# Shaping a minibinder for a MerR family regulator

A tyrosine on a target helix offers its broad aromatic ring at this binding site, close to a proline and a threonine. The target is a MerR family transcriptional regulator from Streptosporangiaceae, possibly a single domain of it.

Target sequence: MRISELSAKSGVAIPTIKYYLREGMLHQGEQTAATRAEYDETHLRRLRLIRALLDVGRLSVASIKKIVAAVEDESMPVHQMLGTAHWALSPAVEPEPGEEWQAARAEVDAFVKDLGWDVHPDAPTRDELAQTLIRMRQLGVPVDLAPYVEVVRKLVSEVEMRAIPFDGPRDAAVEALVLGTVLYGRALDTLRRMAQESESARRMSSPPGQAEGA

Starting binder: SEEELQRAIERVFRKVAAVQALIDARSSEPRERRKQNHVLEEQIAELQRQLVALLDALGALEDGDDDNAEIAKQLQEIARRLREQEEELERSN

Backbone model:
Amino acid sequence: MRISELSAKSGVAIPTIKYYLREGMLHQGEQTAATRAEYDETHLRRLRLIRALLDVGRLSVASIKKIVAAVEDESMPVHQMLGTAHWALSPAVEPEPGEEWQAARAEVDAFVKDLGWDVHPDAPTRDELAQTLIRMRQLGVPVDLAPYVEVVRKLVSEVEMRAIPFDGPRDAAVEALVLGTVLYGRALDTLRRMAQESESARRMSSPPGQAEGA
Amino acid sequence: SEEELQRAIERVFRKVAAVQALIDARSSEPRERRKQNHVLEEQIAELQRQLVALLDALGALEDGDDDNAEIAKQLQEIARRLREQEEELERSN
């Protein structure tokens, strides 16, 4: 297809497509004439991926380029490619060096081991959880993660992993991972807050036979 | 013109990339500077999203000086915010 049809099908404007081509984020089309390039379904998938990474993942161009490089590296196992994208979604954690940090990381590392989860030793999620535990303890928030593990295990295995086309195109797998990570996370957070509001309202209600208003 | 405006947008993209490279080069800095760098990186990513949105808006133009003027105005504001971040980065050196 020509660039105008690529633009129409992808919903990405031609100036934006040209920018992605110049940056190497989108691979060149096949030259069919001196001033004409042809594009195909691989370009449509790449544009969908870039849009998901930029708009939903809110990633920098530099991060998007690293993920695109991982997608294009056919020698990289799918699990490692997905990990590259997944790690890019993590917020920054700057731990304060010292005994408190070392103890929190050791606790997280032991926790992950006891769950039997296969998480890379350098995964940013380990730092994220360690920082959260430190904050919870400093602020007197009770730390009991077992109910959260139960819920997470069910959601990931029954819903989120089913949405990822592991045996499909690499672009499609990364797109599904990024959309799922962000959007299922937002849905879970939103539902949790709705449930908090509902439970608060229920606790403010009188037992049967006691009218307090509301 | 649209072509001139597109080139101006792409020049600002390149300036943002240069600032990102400066931030990346500071990975061995003290913790407080690394924490500041993460804030700057989030701001850089937001400016890049706004620049992509301007490219999208440029591609949607039918015709009209008012539409070009609005895109140019938004580009000038992005460029101004980028200069403030560059100055902040230089002061922290």
């Amino acid at each position: 297809m020509r660039i105008s049809e690529l633009s129409a099908k992808s919903g990405v404007a031609i100036p934006t497509i040209k920018y992605y081509l110049r940056e190497g984020m989108l691979h060149q089309g096949e030259q069919t004439a001196a001033t004409r390039a042809e594009y195909d379904e691989t370009h449509l998938r790449r544009l969908r991926l870039i849009r998901a990474l930029l708009d939903v993942g809110r990633l920098s161009v530099a991060s998007i380029k690293k993920i695109v490089a991982a997608v294009e590296d056919e020698s990289m196992p799918v699990h490692q490619m997905l990990g590259t994208a997944h790690w890019a979604l993590s917020p920054a954690v700057e731990p304060e060096p010292g005994e408190e940090w070392q103890a929190a990381r050791a606790e997280v590392d032991a926790f992950v081991k006891d769950l039997g989860w296969d998480v890379h030793p350098d995964a940013p999620t380990r730092d994220e959880l360690a920082q959260t535990l430190i904050r919870m303890r400093q602020l007197g928030v009770p730390v009991d993660l077992a109910p959260y593990v139960e819920v997470v295990r069910k959601l990931v295995s029954e819903v989120e992993m089913r949405a990822i086309p592991f045996d499909g195109p690499r672009d499609a797998a990364v797109e599904a991972l990024v959309l799922g990570t962000v959007l299922y996370g937002r849905a879970l957070d939103t539902l949790r807050r709705m449930a908090q509001e509902s439970e608060s309202a229920r606790r403010m209600s009188s037992p049967p036979g006691q009218a307090e208003g509301a | 013109s649209e072509e001139e405006l597109q080139r101006a947008i792409e020049r600002v993209f390149r300036k943002v990339a240069a600032v990102q490279a400066l931030i990346d080069a500071r990975s061995s800095e003290p913790r407080e500077r690394r924490k500041q760098n993460h804030v700057l990186e989030e701001q850089i990513a937001e400016l890049q999203r706004q620049l992509v949105a301007l490219l999208d808006a440029l591609g949607a133009l039918e015709d009209g000086d008012d539409d070009n003027a609005e895109i140019a105005k938004q580009l000038q504001e992005i460029a101004r915010r980028l200069r403030e971040q560059e100055e902040e980065l230089e002061r922290s050196n």

The 93-residue binder lays its second helix across the site, from that tyrosine, Tyr19, to an acidic target loop at Glu94 to Glu96. All structures and outcomes here are computed, and only experiments could confirm them. Each candidate is made from the best design so far, the incumbent, and compared with it.

## Candidate 1

What happens when A45H and G59Y enlarge two small residues in helix 2?

Result: Predicted affinity is lower. Binder Ala45 rests against target Ser60, and Gly59 grazes target Ala13 and Pro15. The candidate has no reliable placement, so crowding is only a possible explanation.

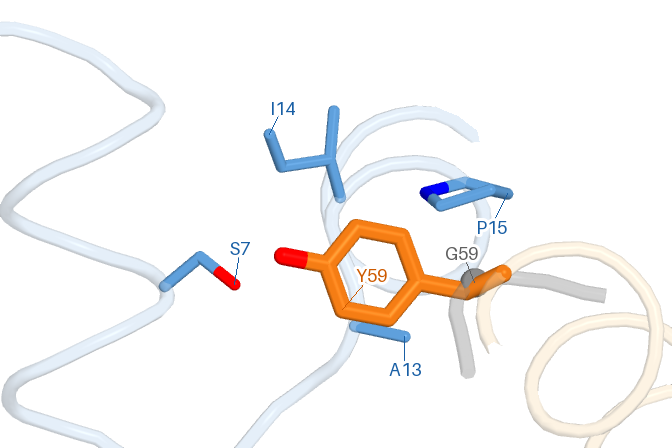
G59Y, with the old residue gray and the new orange, beside target Ala13, Ile14 and Pro15 in blue. In every panel, a dashed line is a polar contact in that particular model; the text counts only contacts that most of the models share.

## Candidate 2

How do the conservative helix 3 edits I71L and K73R fare?

Result: The modelled interface improves, and both edits carry forward. Neither position touches the target consistently before or after, so the contacts do not explain the gain.

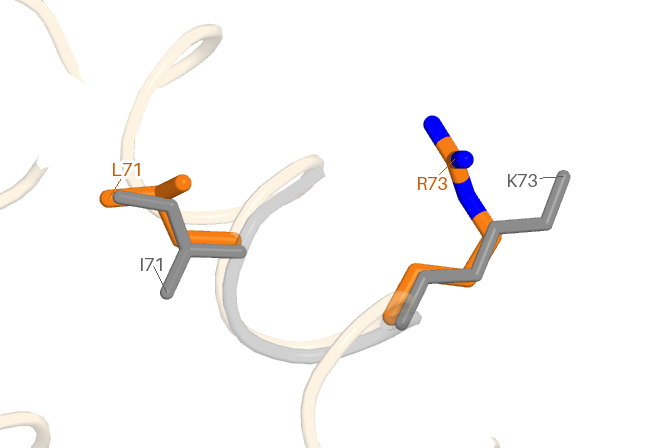
I71L and K73R, with no target residue near enough to draw.

## Candidate 3

What comes of two new tyrosines, E2Y in helix 1 and R31Y in helix 2?

Result: The pair is predicted to diminish binding. Binder Tyr31 still lies along the acidic loop, but lacks arginine's salt bridge to target Glu96 and hydrogen bond to the Pro95 backbone. Binder Tyr2 merely brushes target Pro15. Neither edit is tested alone.

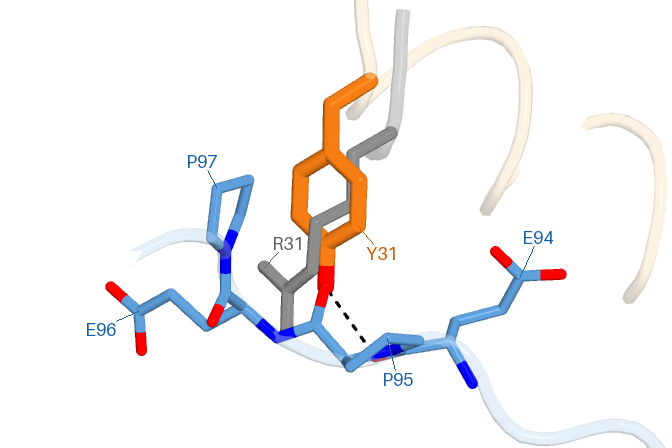
R31Y beside target Glu94, Pro95 and Glu96.

## Candidate 4

Where do R31N and D56K, toward opposite ends of helix 2, lead?

Result: The modelled interface deteriorates sharply, and no dependable pose emerges. Binder Arg31 pairs with target Glu96 in the incumbent, while Asp56 hydrogen-bonds to target Thr16. Asparagine is shorter and neutral, and lysine reverses a charge, so either end could suffer.

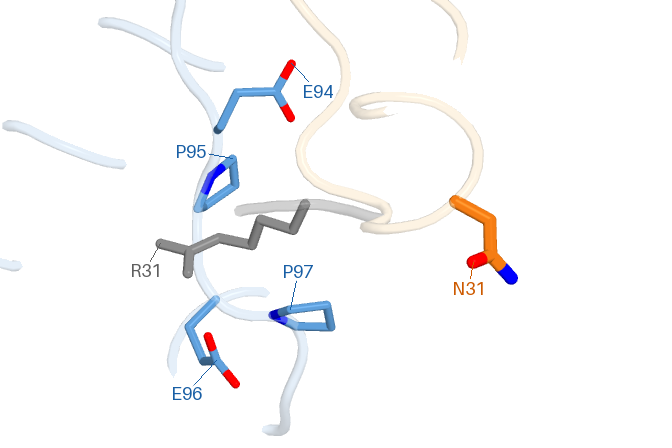
R31N laid onto the earlier pose, near target Glu94 to Pro97.

## Candidate 5

What if R49L and D56Y remove two charges from helix 2?

Result: Predicted affinity is about the same, so the incumbent stays. Binder Leu49 loses arginine's hydrogen bond to the target Arg58 backbone, and Tyr56 only skims target Thr16. The binder shifts, giving up contacts from Glu10, Phe13 and Arg31. Its Leu51 and Val52 now meet target Tyr19, and its Leu58 meets Pro15, which may compensate.

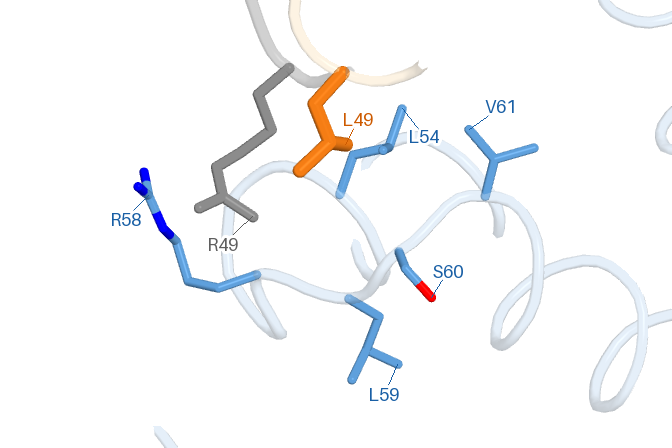
R49L among target Leu54, Arg58, Leu59 and Val61.

## Candidate 6

How does the design respond to E10Q in helix 1 and L55R in helix 2?

Result: These edits are expected to reduce affinity greatly. E10Q removes the charge that pairs with target Arg22, while L55R puts a charge where leucine covers target Pro15, Thr16 and Tyr19. That largely nonpolar patch probably suits arginine poorly, though there is no trustworthy pose to check.

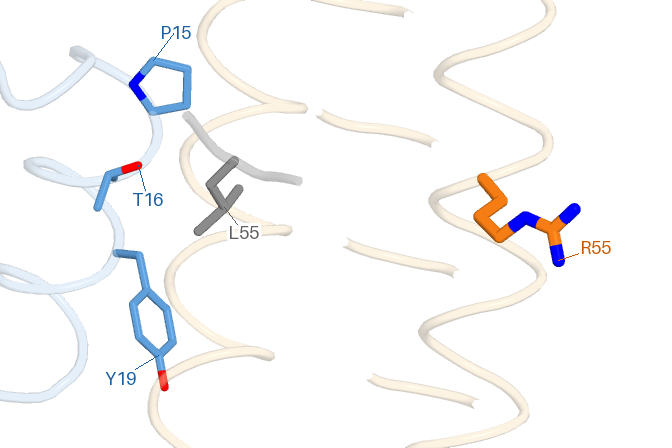
L55R laid onto the earlier pose, facing target Pro15, Thr16 and Tyr19.

## Candidate 7

What follows from Q6Y in helix 1 with V52T in helix 2?

Result: Predicted binding hardly changes, and neither edit is kept. In a different pose, binder position 6 trades target Pro15 for Lys18, Tyr19 and Arg22. The more polar Thr52 loses valine's contact with target Leu54, so gains and losses may cancel.

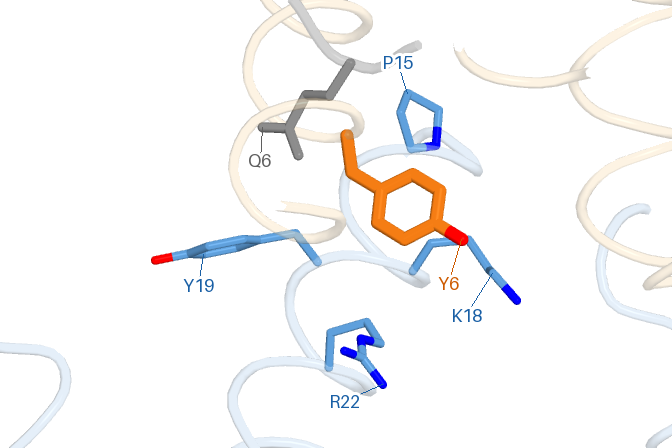
Q6Y near target Lys18, Tyr19 and Arg22, with the old binder laid onto the new pose.

## Candidate 8

What do larger hydrophobic side chains, V52I and L55F, do in helix 2?

Result: Predicted affinity is much lower. Binder Ile52 reaches target Tyr19 and Tyr20 as well as Leu54, and Phe55 keeps leucine's partners. The contacts alone do not explain the drop, although the extra bulk may strain the fit.

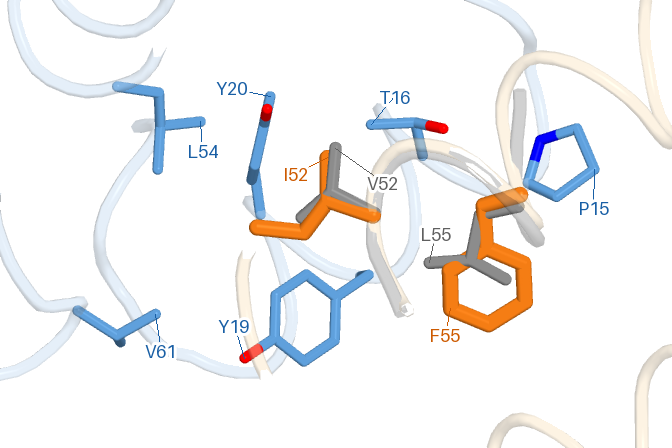
V52I and L55F against target Pro15, Thr16, Tyr19, Tyr20 and Leu54.

## Candidate 9

How does R31Y fare alongside E10D in helix 1?

Result: The modelled interface deteriorates. The shorter binder Asp10 preserves the salt bridge to target Arg22, while Tyr31 again gives up the one to target Glu96. The cost cannot be assigned to either edit.

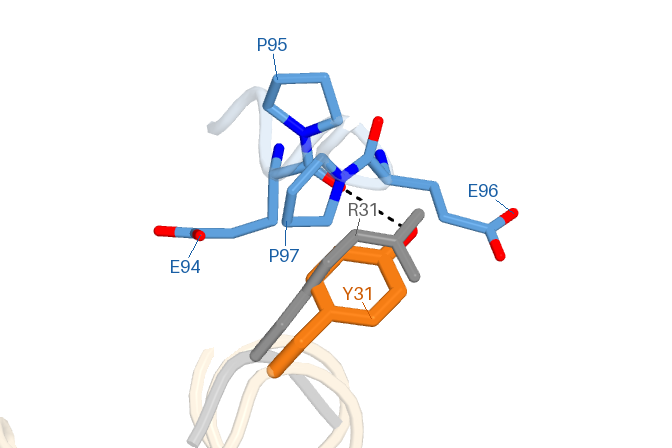
R31Y next to the target loop from Glu94 to Pro97.

## Candidate 10

And how does R31Y fare alongside L54Q in helix 2?

Result: Predicted affinity is much higher, and both edits join the incumbent. Binder Tyr31 lies against target Glu94, Pro95 and Glu96 without hydrogen bonds, and Gln54, like the leucine before it, makes no lasting contact.

Elsewhere, binder Leu51 and Val52 settle onto target Tyr19, and binder Leu58 onto Pro15. Binder Glu10 and Phe13 release target Arg22 and Tyr19. This repacking may underlie the gain. Since R31Y also appears in two losing pairs, L54Q or the combination probably matters, but neither edit is isolated.

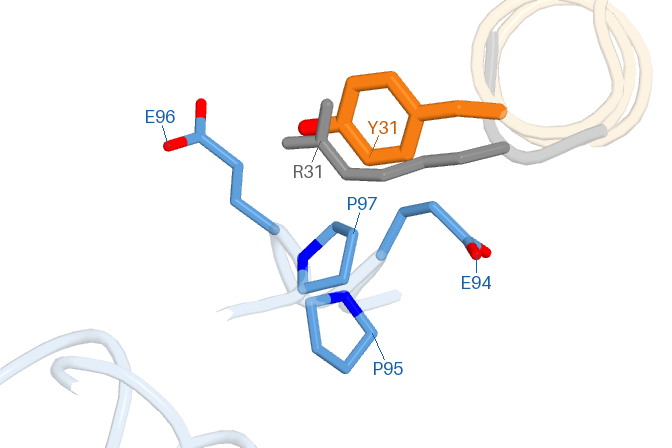
R31Y alongside target Glu94, Pro95, Glu96 and Pro97.

## Candidate 11

What is the effect of K35L in helix 2 and E86D in helix 3?

Result: They are predicted to diminish binding severely. In the incumbent, Lys35 leans on target Glu94, and Glu86 hydrogen-bonds to target Ser60 and the Ala62 backbone. Neither replacement holds a contact, perhaps because leucine lacks the charge and aspartate the reach. The pose shifts, and binder Tyr31, Arg34 and His38 also lose contacts with the acidic loop region.

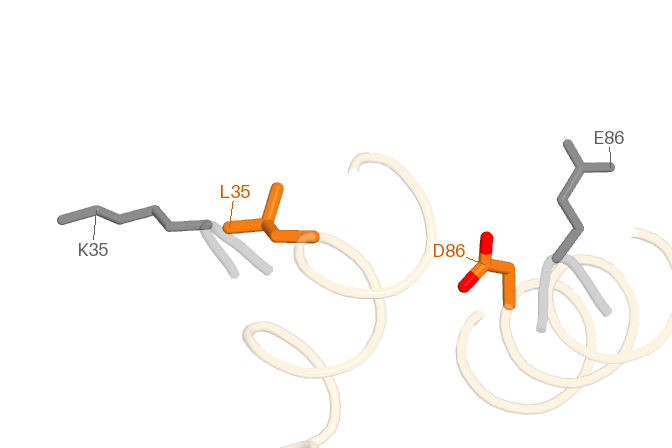
K35L and E86D, with the old binder laid onto the new pose and no target residue in range.

## Candidate 12

What about V12L in helix 1 together with Q76R in helix 3?

Result: The modelled interface deteriorates markedly. Binder position 12 has no regular target partner either way. Binder Gln76 rests on target Arg22, whereas Arg76 does not, plausibly because the positive charges repel.

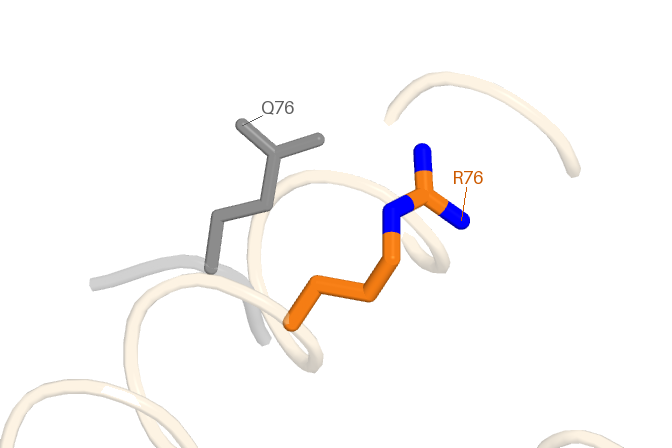
Q76R, with the old binder laid onto the new pose and no target residue close enough to show.

## Candidate 13

What do the loop edits R26K and E62P bring?

Result: Expected affinity is essentially unchanged, and the incumbent stands. One edit keeps a positive charge and the other restricts the backbone, but neither position steadily engages the target before or after.

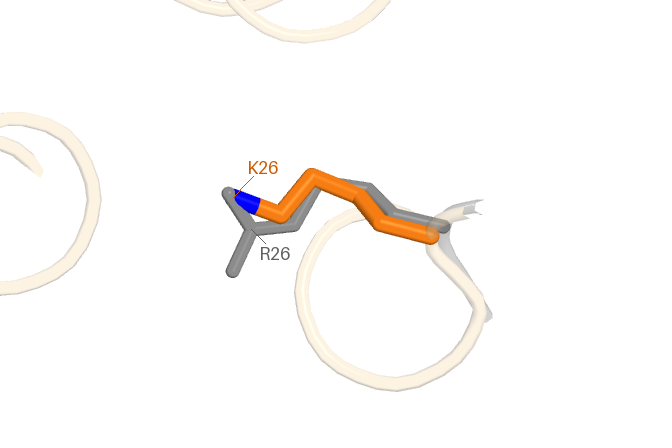
R26K, with no target residue within drawing distance.

## Candidate 14

How do D56N in helix 2 and A79E in helix 3 play out?

Result: Predicted affinity is far lower, with no convincing pose. Binder Asp56 hydrogen-bonds to target Thr16, and Ala79 sits against target Tyr19. Asparagine can still form hydrogen bonds, so a larger, charged glutamate beside the ring is a reasonable suspect, though unproven.

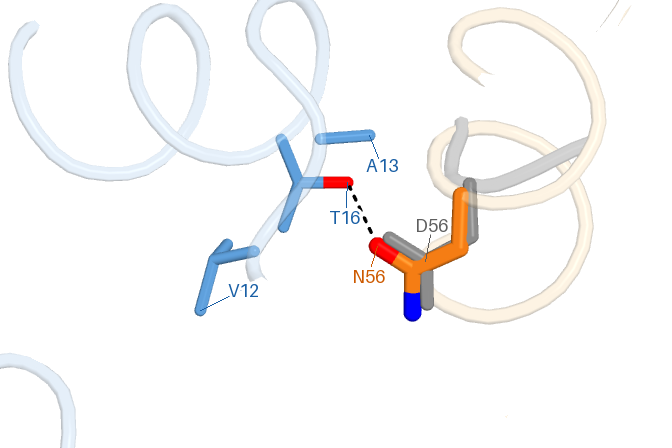
D56N near target Val12, Ala13 and Thr16.

## Candidate 15

What happens when R49T in helix 2 and R83V in helix 3 replace two arginines?

Result: The pair is expected to reduce affinity. Binder Thr49 loses the hydrogen bond to the target Arg58 backbone and scarcely reaches target Leu54. Binder Val83 cannot keep the salt bridge to target Glu23. Candidate 5 tolerates losing Arg49, which hints that position 83 matters, although the setting differs.

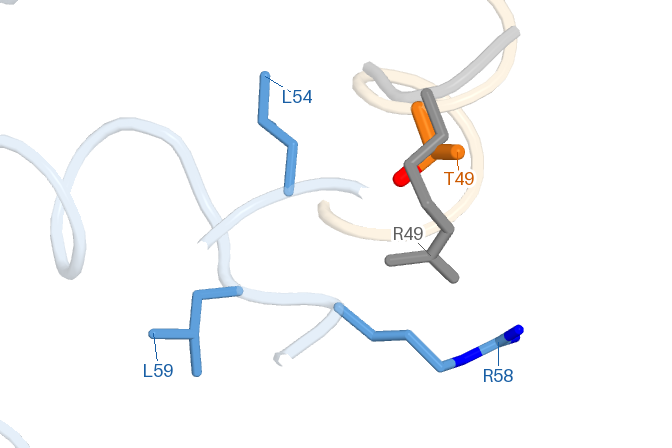
R49T beside target Leu54, Arg58 and Leu59.

## Candidate 16

Where do Y31M and H38Y, both in helix 2, leave the design?

Result: Predicted affinity stays about level, and neither edit is adopted. Binder Met31 only grazes target Glu94 and Pro95, while Tyr38 retains target Ala92 but loses histidine's hydrogen bond to Glu94. These particular contacts appear to allow some variation.

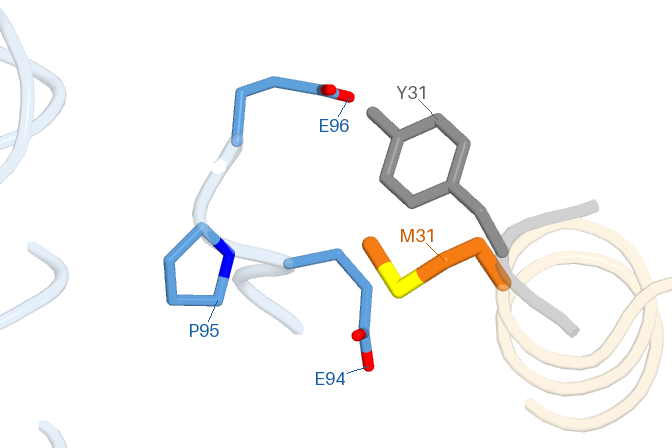
Y31M near target Glu94, Pro95 and Glu96.

## What the target wants

The best design is candidate 10, which carries R31Y, L54Q, I71L and K73R. Its interface is confidently modelled, and its predicted affinity is much higher than the starting design's.

Final binder: SEEELQRAIERVFRKVAAVQALIDARSSEPYERRKQNHVLEEQIAELQRQLVAQLDALGALEDGDDDNAELARQLQEIARRLREQEEELERSN

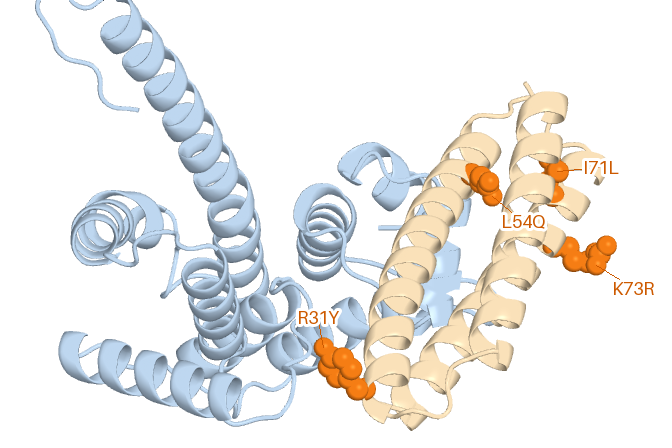
The whole final complex, with the target pale blue, the binder pale orange and the changed side chains as orange spheres.

The predictions favor aliphatic side chains around target Pro15 and Tyr19: binder Leu51, Val52, Leu55 and Leu58, with a small Ala79. Around this patch they favor polar partners with enough reach. Binder Arg34 pairs with target Glu94, Glu46 with target Arg58, and Arg83 with target Glu23. Binder Gln48, Asp56 and Glu86 supply hydrogen bonds, Lys35 lies against target Glu94, and neutral Gln76 meets target Arg22.

Binder positions 31, 38 and 49 appear more adaptable, and position 56 tolerates tyrosine in one shifted pose. Because every edit comes paired, the cautions are inferences: the predictions disfavor added bulk or charge at 55 and 79, a positive charge at 76, and shorter side chains at 35, 83 and 86.